# Reshaping an antibody interface with a Treponema helix-turn-helix protein

The starting design was an antibody Fv set against a helix-turn-helix domain-containing protein from Treponema.

Starting design: VH: EVQLVQSGAEVKKPGESLKISCKGSGYTSTNYLIGWVRQMPGKGLEWMGIIYVGNSATRYSPSFQGQVTISADKSITTAYLQWSSLKASDTAMYYCARNPEDDGFELGYWGQGTLVTVSS VL: DIVMTQTPLSSPVTLGQPASISCRSSQSLLNSEGNNILSWLQQRPGQPPRLLIYKASNRFSGVPDRFSGSGAGTDFTLKISRVEAEDVGVYYCMQSLQFPQTFGGGTKVEIK

Target: MAVQFFSSDEIAERANVSRSAVLKWACNNDVGFLGKGVRKTYVFTEEDYERFLKRPKPGKRAKTVDNS

Modelled complex:
Amino acid sequence: MAVQFFSSDEIAERANVSRSAVLKWACNNDVGFLGKGVRKTYVFTEEDYERFLKRPKPGKRAKTVDNS
Amino acid sequence: EVQLVQSGAEVKKPGESLKISCKGSGYTSTNYLIGWVRQMPGKGLEWMGIIYVGNSATRYSPSFQGQVTISADKSITTAYLQWSSLKASDTAMYYCARNPEDDGFELGYWGQGTLVTVSS
Amino acid sequence: DIVMTQTPLSSPVTLGQPASISCRSSQSLLNSEGNNILSWLQQRPGQPPRLLIYKASNRFSGVPDRFSGSGAGTDFTLKISRVEAEDVGVYYCMQSLQFPQTFGGGTKVEIK
């Protein structure tokens, strides 16, 4: 089956997060891309989206431990 | 110096299969898009879909989803547009285009076109 | 789908005079980075399309400076400051903000 891709804007909409959060994650997580320098156009697969949803969220180093 | 050279004109009958090609030169990266555009005789341009060659991920226009297959062989810098069963209404000029070197999904460098004629 | 509407359908111009082509989109083409994701293409008779302008106002490599793009949001204009014989052809606007990408219906520029 052909692998479909999605834009960063589509991923942000699906996940209900900012585009900036999507781009920040993508640049460090081996997502396909176009372009040079700091401005890149990312090509997300469904697998990339699933990885994005399971991402560690930004936060403080563990002064507060989440035991849930 | 980016160039896209498409395969030659085709004359086919309804029901036959066809695979046309778009070979790139002047670049070595696989981090690029190839889009396909249809132009029916005397008509405007229609976006059919794109492929990111690096991982072969595709996006189709809903009008063409299930009607054609877009694929690529990155080892020879070539993208393909393919029909399993041609119809007379597939008679058109087909262009491939690569994104420019700037970011985004724009269509910058264009092939010369492949004329496909489907007639009984 | 974003509908792209071009006017005029045909633009006969006198050699050496300016031409202006309008493109209107059914929704804003402004992305979250402040760029308008609108391109202008030229198709000379018997030739493939050629990119002229991207992101509303940036000339692509090799495009003469007599071509300029302007506009934002939903209203865009391509201007040719002094039309030359080689500028005869059909001009298309195209949005690449959303999938499917879509074209305007085209504007034919011809010498009268």

All structures and outcomes here were computed rather than measured. H: and L: mark the heavy and light chains, unprefixed residues belong to the target, and numbering is sequential along each chain.

The Fv sat mostly on target loops. H:Leu33, H:Ile50, H:Ala57, H:Phe105 and L:Phe99 surrounded Phe5, while H:Thr58 paired its backbone with those of Val3 and Phe5. H:Tyr52 covered Gly32 through Leu34. Salt bridges joined H:Arg59 to Glu10, H:Glu101 to Lys36, and L:Glu33 to Arg19 and Arg39. Each round mutated the template, meaning the best design so far.

## CDR-H2 and the light-chain edge

In round 1, H:Tyr52Leu + L:Gln98Arg gave a predicted affinity loss. Leucine still touched Leu34 and Val43 but lacked tyrosine's contacts with Gly32 and Phe33, including a hydrogen bond to the Phe33 backbone. L:Arg98 gained a salt bridge to Glu13, while H:Glu101 lost its own and H:Leu33 left Phe5. The losses probably outweighed the new charge pair.

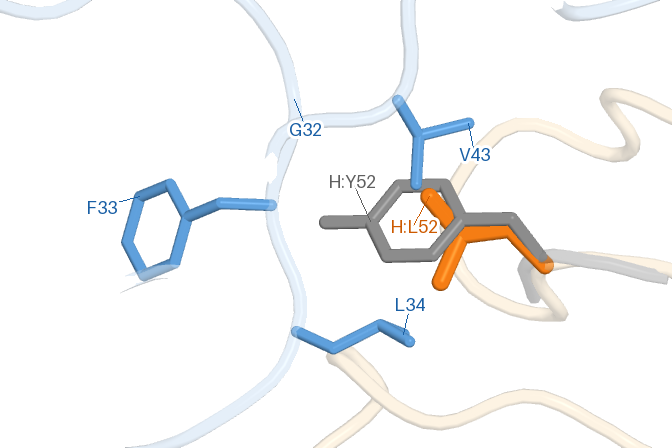
H:Tyr52Leu beside Gly32, Phe33, Leu34 and Val43, with the old side chain gray, the new one orange and target residues blue. Here and below, any dashes link polar atoms that lie close in one sampled model; only those that persist from model to model count as bonds in the text.

Taken on its own, L:Glu33Gln appeared roughly binding-neutral in the round 2 prediction, and the template stood. Glutamine gave up both salt bridges but still lay against Arg19 and hydrogen-bonded to it, suggesting that a neutral polar partner sufficed.

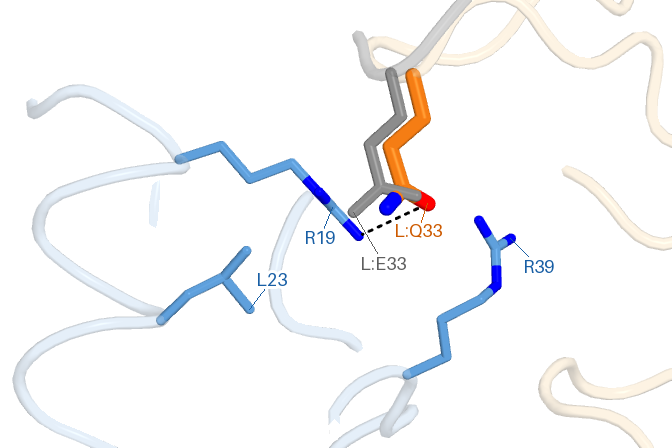
L:Glu33Gln near target Arg19, Leu23 and Arg39.

## CDR-H3 and the loop around Arg39

Introduced in round 3, H:Asn99Arg + H:Glu101Asp + H:Phe105Tyr + L:Ser32Thr produced a large loss in predicted binding. The original heavy-chain residues had touched Phe5, Leu34 and Lys36, among others. The variant could not be placed reliably, leaving no new contacts to explain the loss.

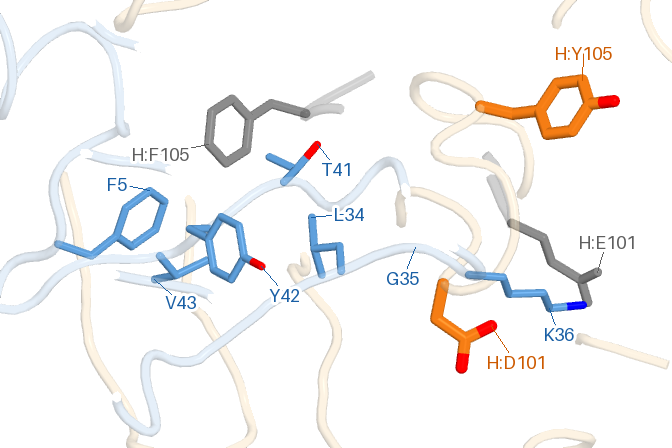
H:Phe105Tyr and H:Glu101Asp laid onto the earlier pose, near target Phe5, Leu34, Lys36 and Thr41.

Where H:Asp103Tyr was made, in round 4, predicted affinity climbed, and the variant became the template. Aspartate had rested against Arg39 without forming a salt bridge. Tyrosine kept that contact and added a hydrogen bond, although H:Phe105 left Leu34. An aromatic ring offers arginine a broad surface, which may explain the advantage.

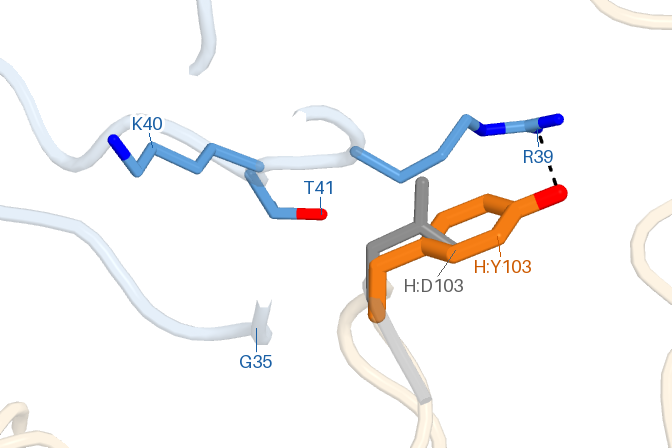
H:Asp103Tyr with target Gly35, Arg39, Lys40 and Thr41.

## CDR-H1 and CDR-H2 along Phe5 and Phe33

Edited by H:Asn31Gly + H:Tyr52Lys + H:Thr58Glu + H:Tyr103Asn in round 5, the Fv was expected to bind far less strongly. No dependable pose emerged. Removing two contacting tyrosines was a plausible cause, but no single mutation could be blamed.

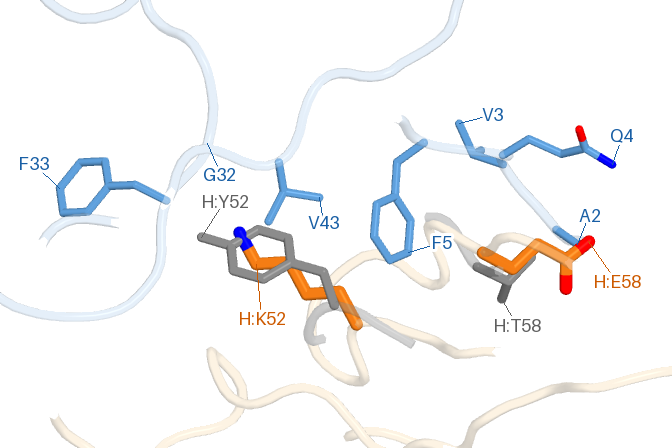
H:Thr58Glu and H:Tyr52Lys near target Val3, Phe5, Phe33 and Val43.

Round 6, H:Leu33Met + H:Arg59Tyr, led to a large predicted affinity loss. Leucine had touched Phe5 and Leu34, and arginine had paired with Glu10. Tyrosine cannot supply that charge, though the variant's placement was too uncertain to confirm a cause.

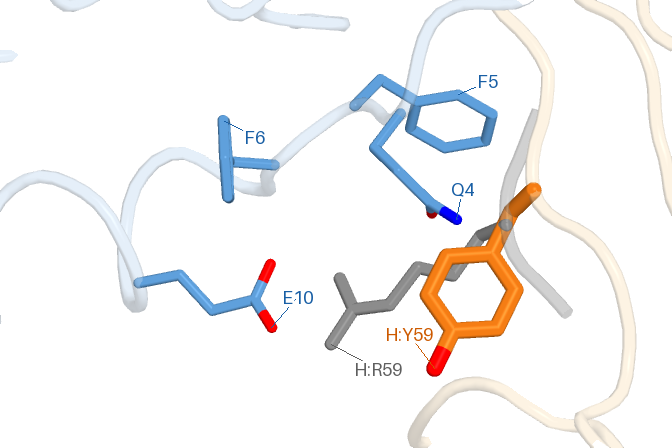
H:Arg59Tyr with target Gln4, Phe5, Phe6 and Glu10.

Taken together, H:Asn31Met + H:Ile50Val appeared to favor binding in the round 7 model, and both entered the template. Asparagine had only grazed Phe33 and Leu34, whereas methionine settled against Phe33. Valine retained the Phe5 contact. A flexible nonpolar side chain suits an aromatic neighbor, but neither mutation was tested alone.

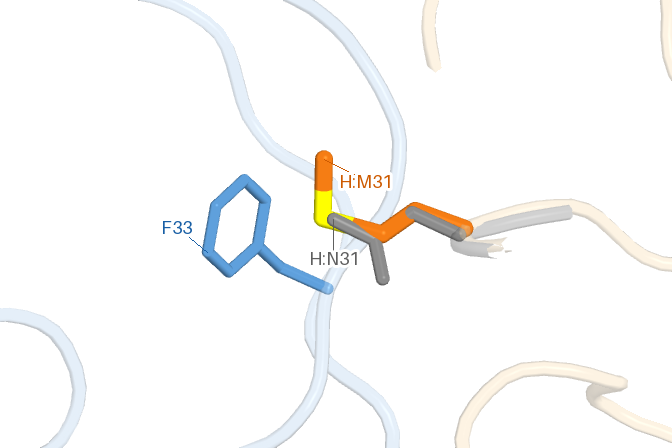
H:Asn31Met beside target Phe33.

## The Phe5 pocket and its charged rim

In round 8, H:Tyr103His + L:Phe99Ile produced a large loss in computed binding. Histidine left Arg39 and only brushed Leu34 and Gly35. Isoleucine still met Phe5, but H:Leu33 no longer did. H:Phe105 traded Ser7 for Leu34, and L:Glu33 lost its bridge to Arg19, suggesting a disturbance across the interface.

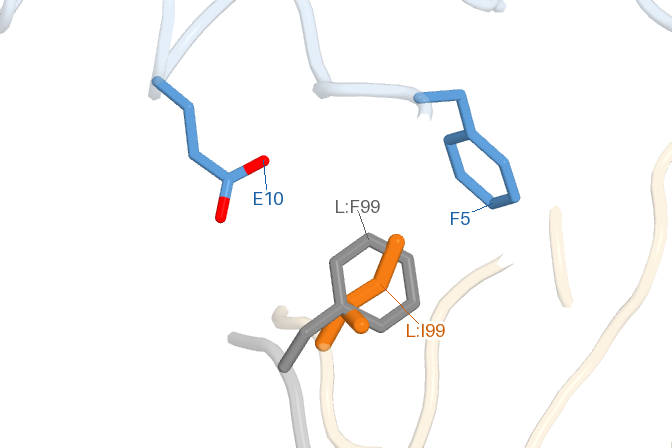
L:Phe99Ile near target Phe5 and Glu10.

With H:Ala57Val + H:Gly104Val in round 9, predicted affinity fell steeply. Alanine had fitted against Val3 and Phe5, and the glycine backbone had hydrogen-bonded to Thr41. Branched side chains may have crowded these sites, though there was no trustworthy pose to check.

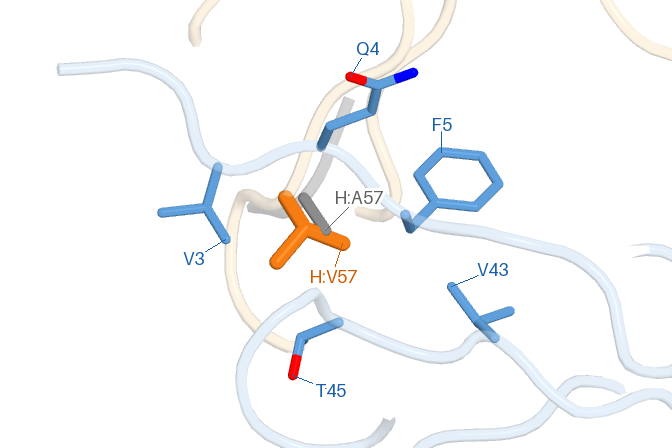
H:Ala57Val among target Val3, Phe5, Val43 and Thr45.

Carrying H:Arg59Ser in round 10, the Fv was predicted to bind less strongly. Serine still touched Gln4 and Phe5, but it hydrogen-bonded to the backbone of Val3 instead of Phe5, and the Glu10 salt bridge vanished. Among other shifts, H:Thr58 and H:Leu33 lost their hold on Phe5. Arginine thus seemed to supply both a matching charge and support for neighboring contacts.

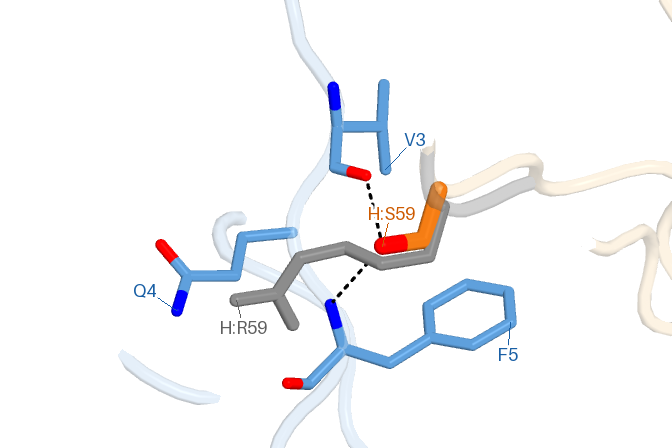
H:Arg59Ser near target Val3, Gln4 and Phe5, with the old binder laid onto the new pose.

Round 11, H:Met31Arg + H:Val50Ile + H:Tyr103Asp + L:Glu33Lys, brought a large predicted affinity loss. The heavy-chain positions kept their packing partners, but lysine put a positive charge beside Arg19, where glutamate had formed a salt bridge. Repulsion probably contributed, as may the removal of the mutations adopted in rounds 4 and 7.

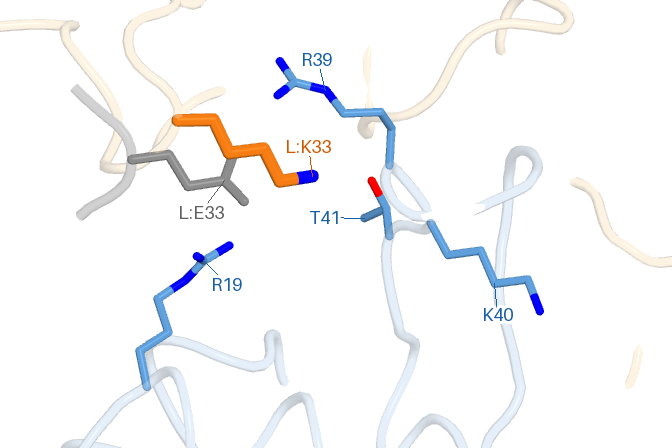
L:Glu33Lys with target Arg19, Arg39, Lys40 and Thr41.

## CDR-H2 and CDR-H3 around Leu34 and Val43

As a set, H:Tyr52Gln + H:Ser56Ala + H:Ala57Ser + L:Ser32Asp appeared to disfavor binding strongly in the round 12 prediction. Glutamine merely skimmed the target, losing tyrosine's packing and hydrogen bond. L:Ser32 had hydrogen-bonded to Asp9 and Arg19, and its replacement set a negative charge near Asp9. Either change could have hurt, while contacts at the other two positions changed little.

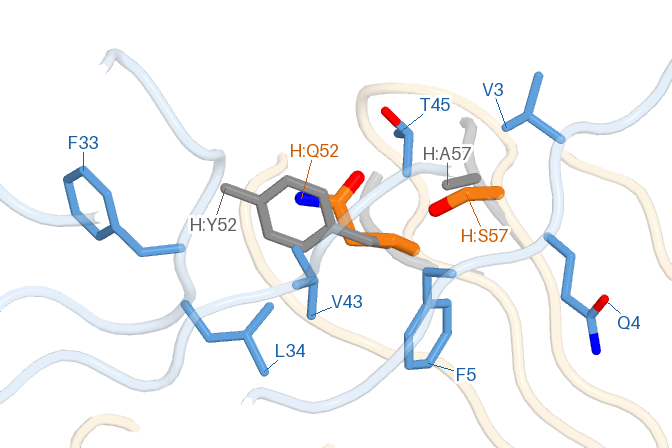
H:Tyr52Gln and H:Ala57Ser near target Val3, Phe5, Phe33, Leu34 and Val43.

Introduced in round 13, H:Tyr52Phe + H:Gly104Lys produced a large loss in modelled binding. Phenylalanine packed broadly but had no hydroxyl for the Phe33 backbone. Lysine lost glycine's hydrogen bond to Thr41, and adjacent H:Phe105 left Phe5 and Ser7 for Leu34. The missing hydroxyl and the apparent shift in CDR-H3 could not be separated as causes.

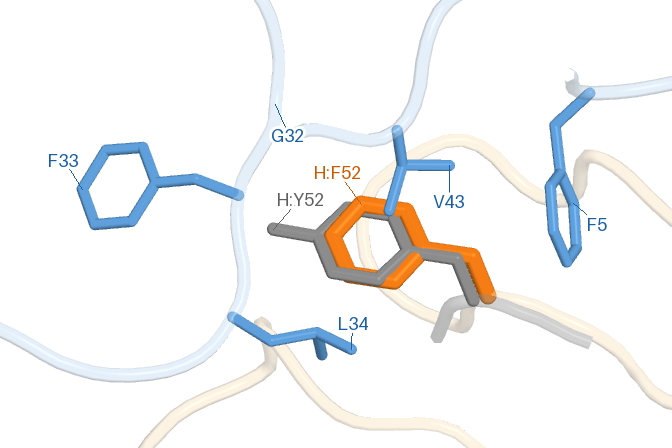
H:Tyr52Phe with target Phe5, Gly32, Phe33, Leu34 and Val43.

Where H:Gly54His + H:Ser56Asn + H:Phe105Trp + H:Gly108Ala were made, in round 14, predicted affinity rose, and all four joined the template. Tryptophan kept the contacts with Phe5, Ser7 and Thr41 and also reached Leu34 and Val43. H:Asn56 only grazed Val3, as serine had, and the other two made no lasting contact. The larger ring was the likeliest contributor, though it was never isolated.

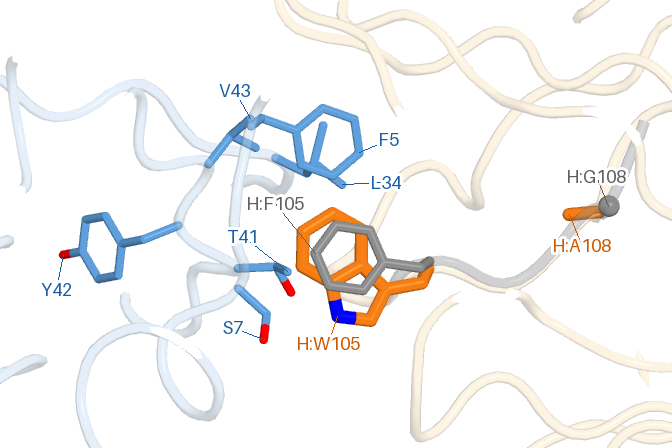
H:Phe105Trp and H:Gly108Ala, with target Phe5, Ser7, Leu34, Thr41 and Val43.

## CDR-H1

Edited by H:Ser29Gly in round 15, the Fv was expected to bind about as strongly, so the template stayed. Neither residue steadily touched the target. The H:Glu101 bridge to Lys36 disappeared, hinting that it mattered little.

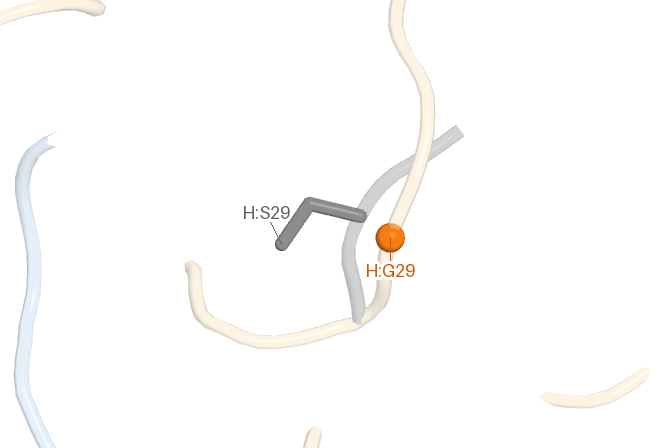
H:Ser29Gly, with no target residue close enough to be drawn.

## The whole interface

The round 14 design was the best overall, with a confidently modelled interface and far better predicted binding than the start. It carried H:Asn31Met + H:Ile50Val + H:Gly54His + H:Ser56Asn + H:Asp103Tyr + H:Phe105Trp + H:Gly108Ala.

Final design: VH: EVQLVQSGAEVKKPGESLKISCKGSGYTSTMYLIGWVRQMPGKGLEWMGVIYVHNNATRYSPSFQGQVTISADKSITTAYLQWSSLKASDTAMYYCARNPEDYGWELAYWGQGTLVTVSS VL: DIVMTQTPLSSPVTLGQPASISCRSSQSLLNSEGNNILSWLQQRPGQPPRLLIYKASNRFSGVPDRFSGSGAGTDFTLKISRVEAEDVGVYYCMQSLQFPQTFGGGTKVEIK

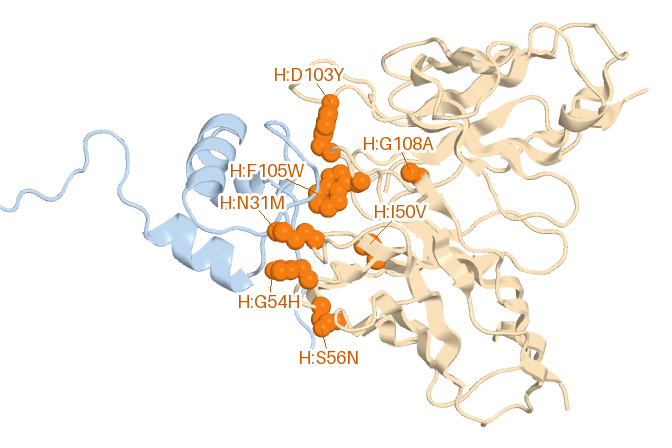
The final complex, with the target pale blue, the binder pale orange and side chains that differ from the start as orange spheres.

The predictions favored a nonpolar enclosure for target Phe5, built from H:Leu33, H:Val50, H:Ala57, L:Phe99 and the broad ring of H:Trp105, beside the backbone pairing of H:Thr58. Around it, they favored H:Tyr52 and nonpolar H:Met31 at Phe33, aromatic H:Tyr103 at Arg39, positive H:Arg59 at Glu10, and an acidic or neutral polar residue at L:33 facing Arg19.

They disfavored removing H:Arg59. On the less direct evidence of combined mutations, they also argued against replacing H:Tyr52, adding bulk at H:Gly104, and placing like charges beside target Asp9 or Arg19.